The target is a haloalkane dehalogenase 2 family protein from Actinomycetes.

Target sequence: MRGIVLGNTWFWPADDFAPKLFSRVMSSPPMQYAILRHNFFVERLIPAGTEHRPSDAVMEHYRAVQPSPDARKGVAEMPKQILAAHPLLARLAREVPAKLGAKPALFVWGMKDFAFRQGPTLPRMRAAFPDHVLVELPTAKHFIQEDAPDRIAAAIVERFG

Starting minibinder: NRRILRNARRIIRATERKLKYDDENRNPDDNPDDIYYDRLFVLVTLAEYLKLLIELFEKQGDKDSVKEAKDYLKEVKELYKKYVPPFAP

The predicted pose of the binder on its target:
């Protein structure tokens, strides 16, 4: 493996108040109903997590991949796992730096993402991967692949090309 | 609907207590940008949840629950005004 590219993500237990509150709200029965029956993830979260709303064609593609409540079970489950997957995240917090930390890393980070800019997210990433380059995307939010795809591709080529 | 609103109120009150505690016990070394984004995440999440509840209760025709949820949304907006702007970048 030549190196690791990480963007707006984490691998340790979410012990802070904000992610716990998010998980609790998203796991609540009214929100679960909205995610499964009204496609809340595609219709509300993707636009909220992008600086530039995806085109109608891109939005229709997201809808087509998740056309039914059965197809949406994964996105309904993810916020529950922020808290429930604590043992897995505790293991990753130990093993990612130990097993992957020596690899060259590229961080590509949307700086308007309020979910993963908070607290020690970037300092913790930097500590886990001492050999890294950080590319800040000053106007991108959480879904950086929608906000800045060409910048991400250029950064990968520059770092690892 | 009553259980849903009771749970929403509990979350709002816990959030208010947390915000007050953090202000009273603020570490001067904390990055104000991190405080801003953390509080933004919490309060936007609550506001969007309450907006969803209002839509659901309106579809049911439950006018009392709509009023209560709107009052809670107003409370969340007041928490936003009090606790978020002091740390804006």
């Amino acid at each position: 493996m030549r190196g690791i590219v990480l963007g707006n993500t984490w691998f340790w237990p979410a012990d802070d108040f904000a992610p716990k509150l998010f998980s609790r709200v998203m796991s609540s029965p009214p929100m679960q109903y909205a995610i499964l029956r009204h496609n809340f993830f595609v219709e509300r979260l993707i636009p909220a997590g992008t600086e530039h709303r995806p085109s109608d064609a891109v939005m229709e593609h997201y809808r087509a991949v998740q056309p039914s409540p059965d197809a949406r079970k994964g996105v309904a489950e993810m916020p529950k796992q922020i808290l429930a997957a604590h043992p897995l995240l505790a293991r990753l917090a130990r093993e990612v730096p130990a097993k992957l930390g020596a690899k060259p890393a590229l961080f590509v980070w949307g700086m308007k993402d309020f979910a993963f800019r908070q607290g020690p997210t970037l300092p913790r990433m930097r500590a886990a991967f001492p050999d890294h380059v950080l590319v800040e995307l000053p106007t991108a939010k959480h879904f950086i692949q929608e906000d800045a795809p060409d910048r991400i591709a250029a950064a990968i080529v520059e770092r690892f090309g | 609907n009553r259980r849903i609103l009771r749970n929403a109120r509990r979350i709002i009150r816990a959030t208010e207590r947390k915000l007050k505690y953090d202000d009273e016990n603020r570490n001067p070394d904390d990055n104000p940008d991190d405080i801003y984004y953390d509080r933004l995440f919490v309060l936007v999440t609550l506001a969007e949840y309450l907006k969803l509840l209002i839509e659901l209760f309106e579809k049911q025709g439950d006018k009392d629950s709509v009023k209560e949820a709107k009052d809670y949304l107003k409370e969340v907006k007041e928490l936003y005004k009090k606790y978020v702007p002091p740390f804006a970048p």

All structures and effects of sequence changes described here are computed predictions, not measurements.

## Trial 1

Q: In the binder, T15 on helix 1 touches target F17. On helix 2, L40 touches target F114, and F41 lies against target A18, F22, F114 and A115. If we introduce T15V, L40F and F41E, should we expect an improvement?

A: No, expect a large decline, with no reliable placement of the binder. A charged glutamate is probably costly in this hydrophobic patch, though the other substitutions may contribute. The starting design remains the parent sequence, the best so far.

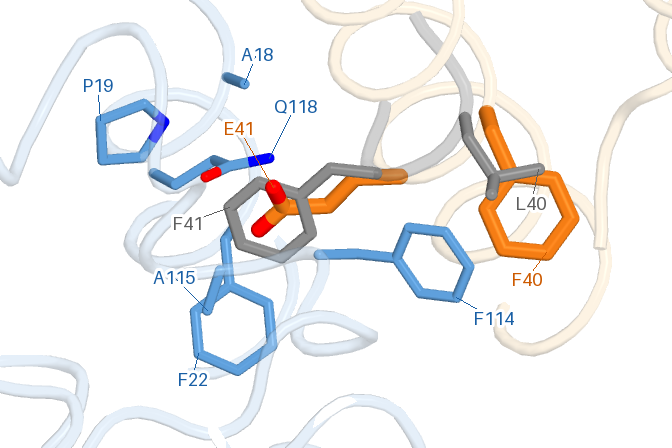
F41E and L40F near target A18, F22, F114 and A115, with old side chains gray, new ones orange and target residues blue. Dashes in these pictures mark polar contacts in a single prediction; the text goes by what most predictions agree on, which may be fewer bonds.

## Trial 2

Q: Binder N7 and V44 have no consistent contact with the target. Are N7F and V44K together neutral for predicted binding?

A: No, they are beneficial, and both enter the parent sequence. F7 rests on target R24 and V25, while K44 only grazes target F114. Added nonpolar contact may help, but neither substitution is tested alone.

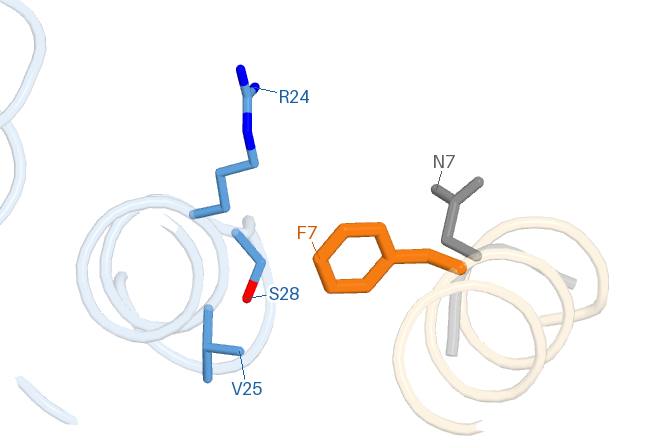
N7F beside target R24, V25 and S28.

## Trial 3

Q: Binder F7 touches target R24 and V25. Binder D34 forms a salt bridge with target R117, hydrogen-bonds to the G119 backbone and touches P120. Is the F7Y, D34E variant predicted to bind worse?

A: Yes, far worse. Y7 makes only faint contact, and E34 keeps P120 but loses both polar interactions. Glutamate preserves the charge, so its extra length may be what fits this loop poorly.

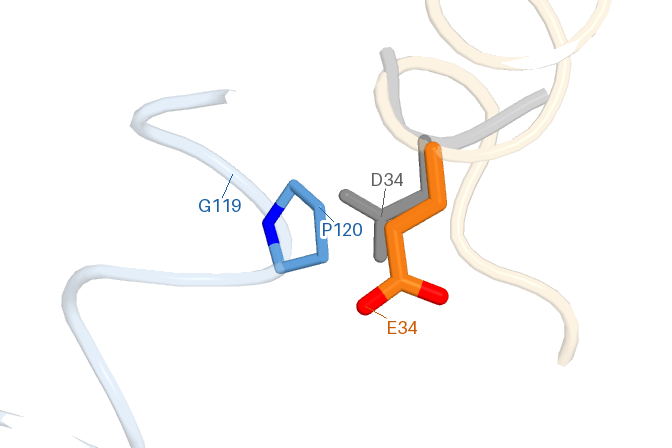
D34E near target G119 and P120, with the old binder overlaid on the new pose.

## Trial 4

Q: Binder F7 sits on target R24 and V25, K44 grazes target F114, and L53 touches target P30. Do F7Y, K44R and L53G hurt predicted binding?

A: No, it is essentially unchanged, and the parent sequence stays. Y7 makes little contact, binder R44 approaches the like-charged target K141, and G53 loses P30. New contacts, including binder L52 with target P30, may compensate. Since F7Y is tolerated here, D34E looks the likelier cause of the previous decline.

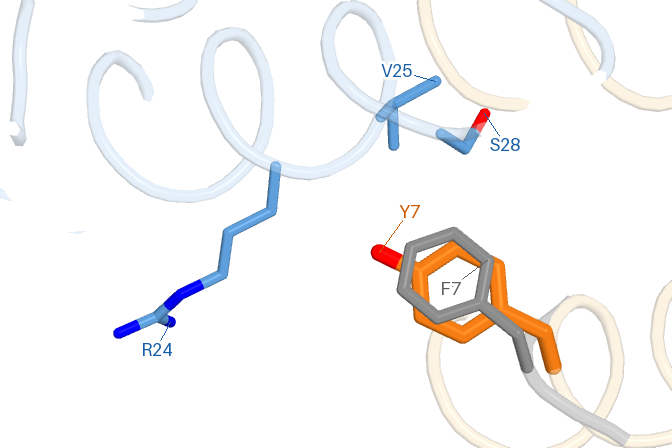
F7Y beside target R24, V25 and S28.

## Trial 5

Q: On binder helix 1, A14 brushes target F17 and K18 lies against it. If we introduce A14V and K18A, should we expect an improvement?

A: No, expect a large decline. Binder A18 touches target F17 and L21, V14 skims L21, and the pose shifts, separating binder I4 from target P30 and binder I11 from target L21. Lysine's long hydrocarbon stem may help position this helix, although the bulkier valine could also displace it.

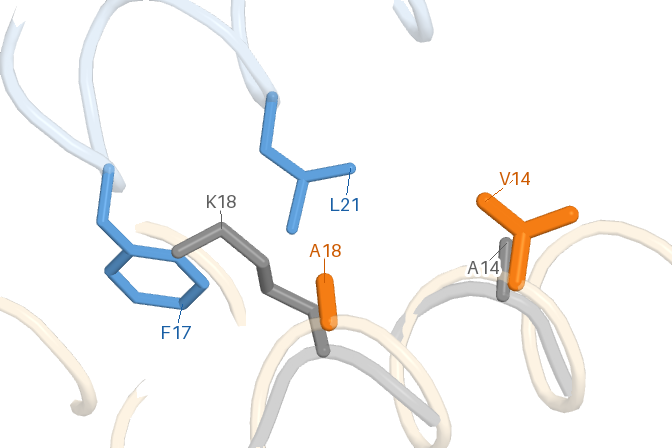
K18A and A14V near target F17 and L21, with the old binder overlaid on the new pose.

## Trial 6

Q: Binder D34 bonds to target R117 and G119, while binder T45 sits against target F22 and V25. Are D34N and T45D together neutral for predicted binding?

A: No, they are strongly detrimental. N34 touches G119 without the salt bridge or hydrogen bond, and D45 hardly reaches F22. Removing a paired charge and placing another against a hydrophobic surface are both plausible causes.

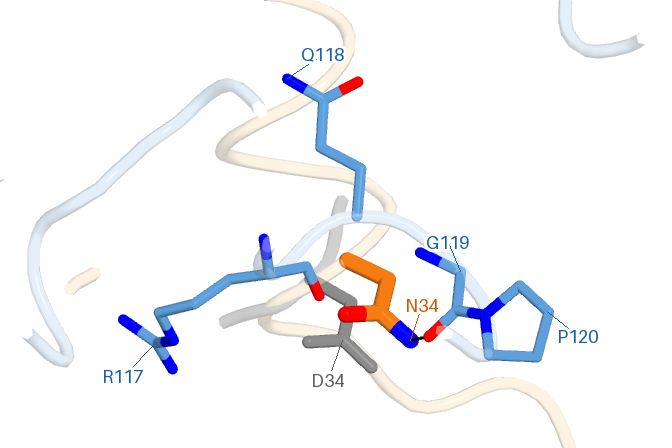
D34N beside target R117, Q118, G119 and P120.

## Trial 7

Q: Binder F7 touches target R24 and V25, and binder L40 now has no lasting contact. Is the F7N, L40A variant predicted to bind worse?

A: No, about equally, so the parent sequence stays. N7 loses its hold, while binder A40 and P89 meet target F114. Either these contacts offset the loss, or F7 matters less than Trial 2 suggests.

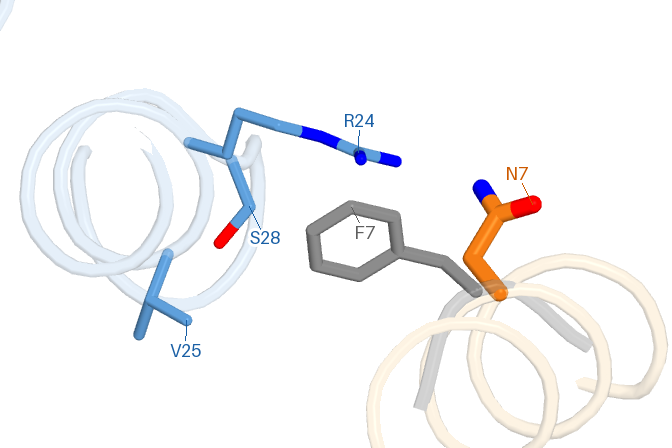
F7N near target R24, V25 and S28.

## Trial 8

Q: On binder helix 2, Y37 touches target K112, F114 and R117, D38 grazes target A18, and L56 meets target P30 and Y33. Do Y37L, D38N and L56I hurt predicted binding?

A: No, they help, and all three join the parent sequence. L37 keeps the same partners, and I56 keeps P30. N38 hydrogen-bonds to target R117, which also gains a backbone hydrogen bond with binder D34. A closer fit around R117 may explain the gain, though no single substitution can be credited.

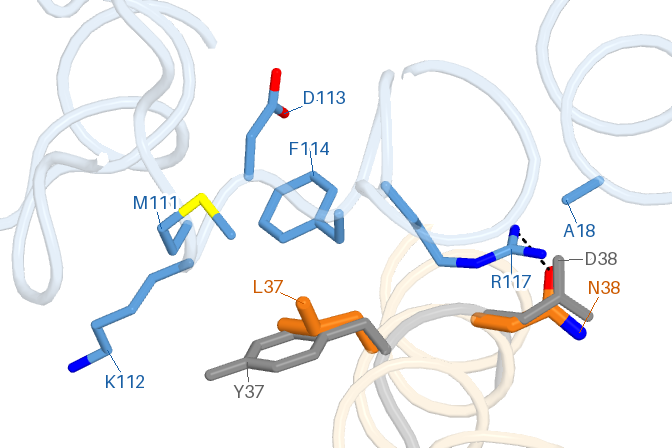
Y37L and D38N near target A18, K112, F114 and R117.

## Trial 9

Q: Binder L40 skims target F114, F41 covers target A18, F22, F114 and A115, and L46 touches target L21. If we introduce L40Y, F41Y and L46H, should we expect an improvement?

A: No, expect a large decline, with no dependable binding arrangement. All three bring polar groups toward a largely hydrophobic surface, where they may lack hydrogen-bond partners. Their individual effects are unknown.

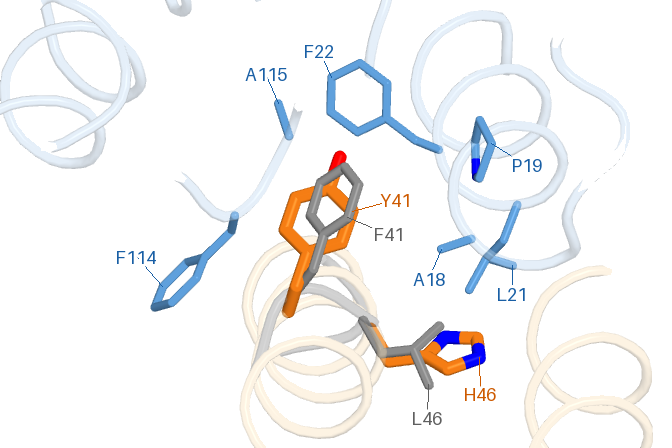
F41Y and L46H near target A18, L21, F22, F114 and A115.

## Trial 10

Q: Binder E48 forms a salt bridge with target R44, and binder L53 touches target P30. Are E48D and L53F together neutral for predicted binding?

A: No, they are strongly detrimental. D48 loses the bridge, probably because aspartate is too short. F53 still touches P30 but may crowd its neighbours, since binder Y49 loses target P30 and binder L52 loses target A34.

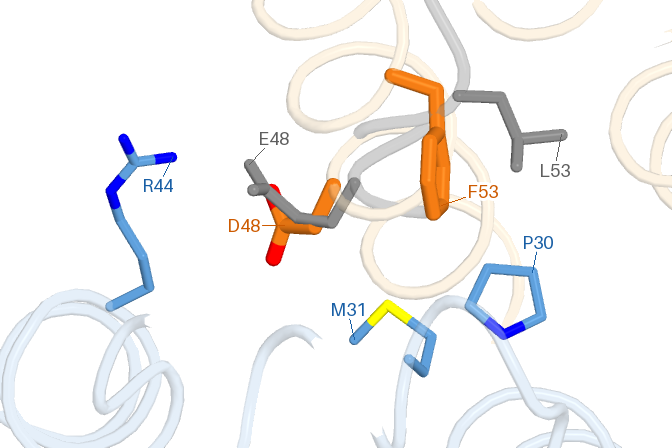
L53F and E48D near target P30, M31 and R44.

## Trial 11

Q: Binder D34 hydrogen-bonds to target R117 and G119, and binder N38 also bonds to R117. Is the D34G, N38R variant predicted to bind worse?

A: Yes, far worse. G34 only brushes the loop, R38 lies against target Q118, and those hydrogen bonds disappear. Glycine may loosen the helix, and arginine may be repelled by target R117.

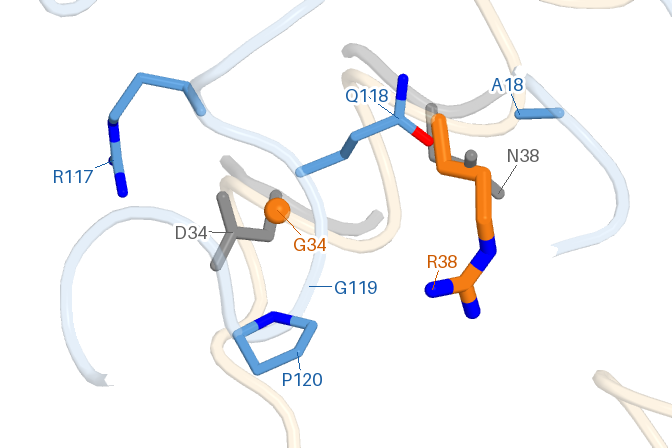
D34G and N38R near target R117, Q118, G119 and P120.

## Trial 12

Q: Binder I4 touches target P30, L40 grazes target F114, and Y49 spans target V25, S28, P30 and M31. Do I4F, L40M and Y49M hurt predicted binding?

A: Yes, they hurt it. F4 adds target P29 and M40 settles on F114, but M49 keeps only V25 and M31. Binder A14 and T15 also leave target F17. Losing tyrosine's broad ring may outweigh the added contacts.

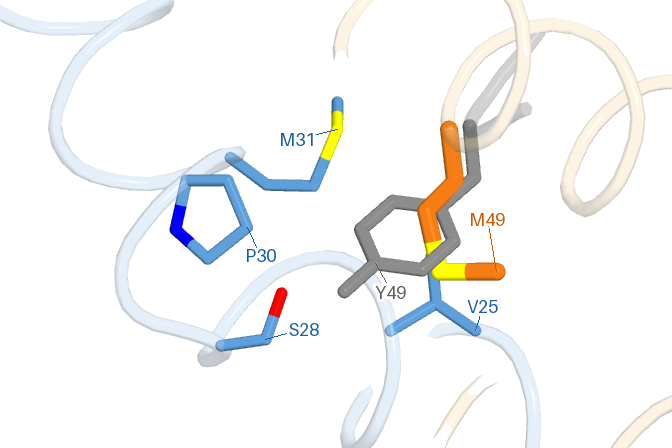
Y49M beside target V25, S28, P30 and M31.

## Trial 13

Q: Binder F41 lies against target A18, F22, F114 and A115, and binder I56 touches target P30. If we introduce F41M and I56Q, should we expect an improvement?

A: No, expect a decline. M41 keeps the same partners and Q56 adds a hydrogen bond to the P30 backbone, so their contacts do not explain the result. A rigid ring may suit the patch better than flexible methionine, or the lost contacts of binder I11 with target L21 and binder L52 with target P30 may matter.

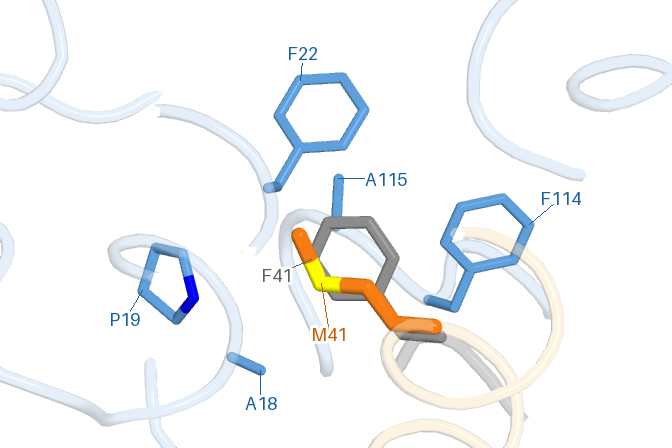
F41M among target A18, F22, F114 and A115.

## Trial 14

Q: Binder D34 hydrogen-bonds to target R117 and G119, and binder N38 to R117. Are D34H and N38Q together neutral for predicted binding?

A: No, they are detrimental. H34 keeps the G119 bond and Q38 still touches R117, but neither hydrogen-bonds to that arginine. Losing aspartate's negative charge near it may also contribute.

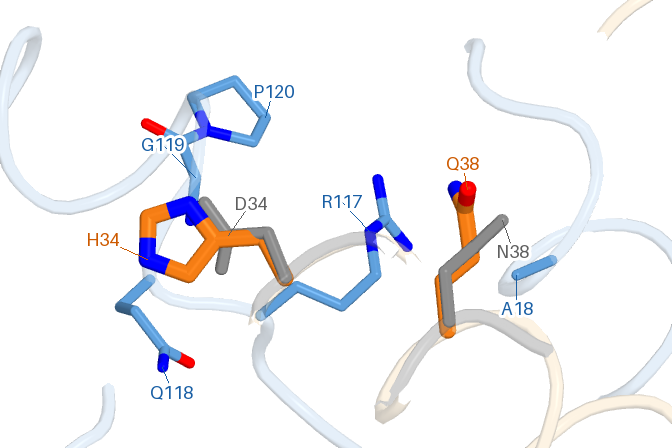
D34H and N38Q near target R117, Q118 and G119.

## Trial 15

Q: Binder N38 hydrogen-bonds to target R117, and binder L52 touches target P30, M31 and A34. Is the N38H, L52V variant predicted to bind worse?

A: No, better, and it becomes the parent sequence. Binder H38 rests on R117 without the hydrogen bond, so that bond appears dispensable. V52 keeps its partners and, along with binder E48, gains target F40. The smaller valine may let the helix sit closer, though histidine could also be responsible.

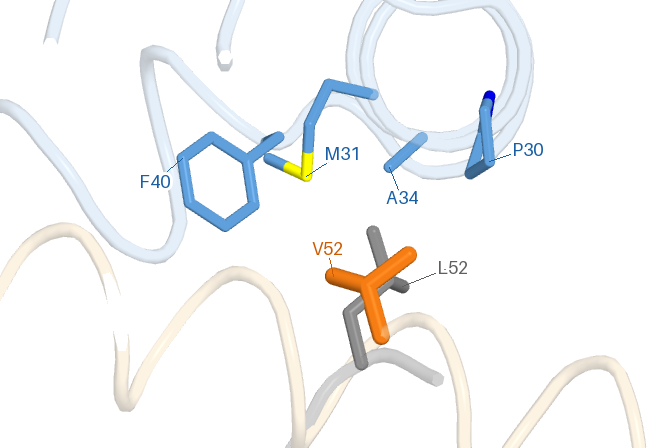
L52V among target P30, M31, A34 and F40.

## Trial 16

Q: Binder I11 touches target L21, A14 brushes target F17, and L37 meets target K112, F114 and R117. Do I11M, A14V and L37F hurt predicted binding?

A: Yes, they hurt it. M11 adds target R24, V14 rests on F17, and F37 keeps the same partners. The contacts offer no clear explanation, although the changed side-chain shapes may fit less comfortably.

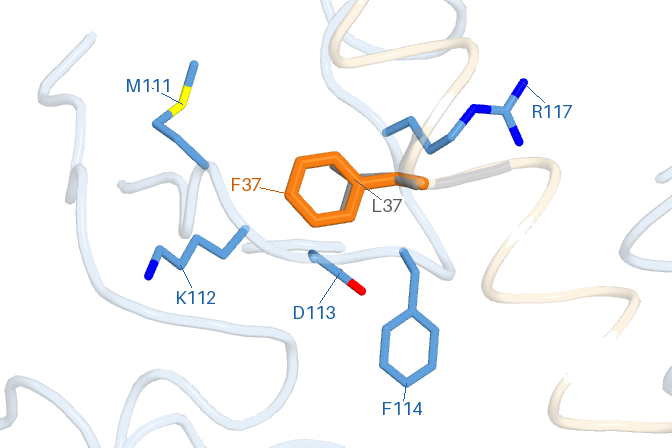
L37F beside target K112, F114 and R117.

## The resulting design

The best design comes from Trial 15. It carries N7F, Y37L, D38H, V44K, L52V and L56I, has a confidently modelled interface and is predicted to bind far better than the start.

Final sequence: NRRILRFARRIIRATERKLKYDDENRNPDDNPDDIYLHRLFVLKTLAEYLKVLIEIFEKQGDKDSVKEAKDYLKEVKELYKKYVPPFAP

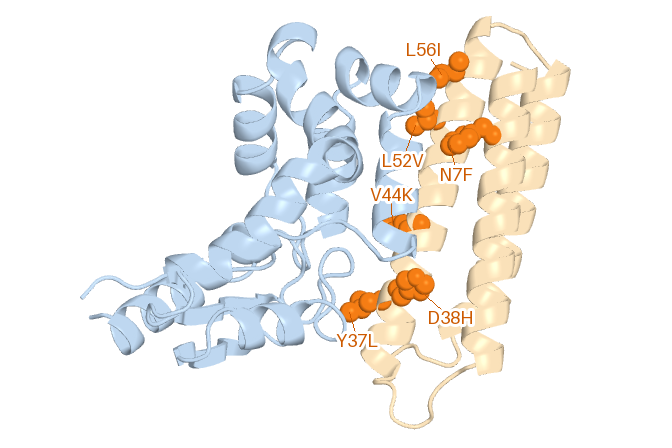
The final complex, with the target pale blue, the binder pale orange and side chains that differ from the start as orange spheres.

## What the target wants

The predictions favor a mostly hydrophobic face on binder helix 2, though every trial combines substitutions, so individual preferences are inferences. Binder F41 supplies a nonpolar ring against target A18, F22, F114 and A115. Binder V42, T45 and L46 cover target F17, L21, F22 and V25 with uncharged side chains. Around target P30 and M31, the favored combination is a broad Y49 with aliphatic V52, L53 and I56. Helix 1 adds support through binder I4, I11, T15 and K18, while F7 appears less essential.

The edges favor side chains of particular length and charge: binder E48 to reach target R44, and binder D34 to bond with target R117 and G119. Every variant replacing D34 is predicted to bind worse. Nearby, binder L37 and H38 lie against R117.

The predictions argue against charged or more polar replacements at binder positions 41, 45 and 46, shortening E48, and placing arginine at 38. They also discourage adding bulk merely to gain contacts, since several such variants fare worse.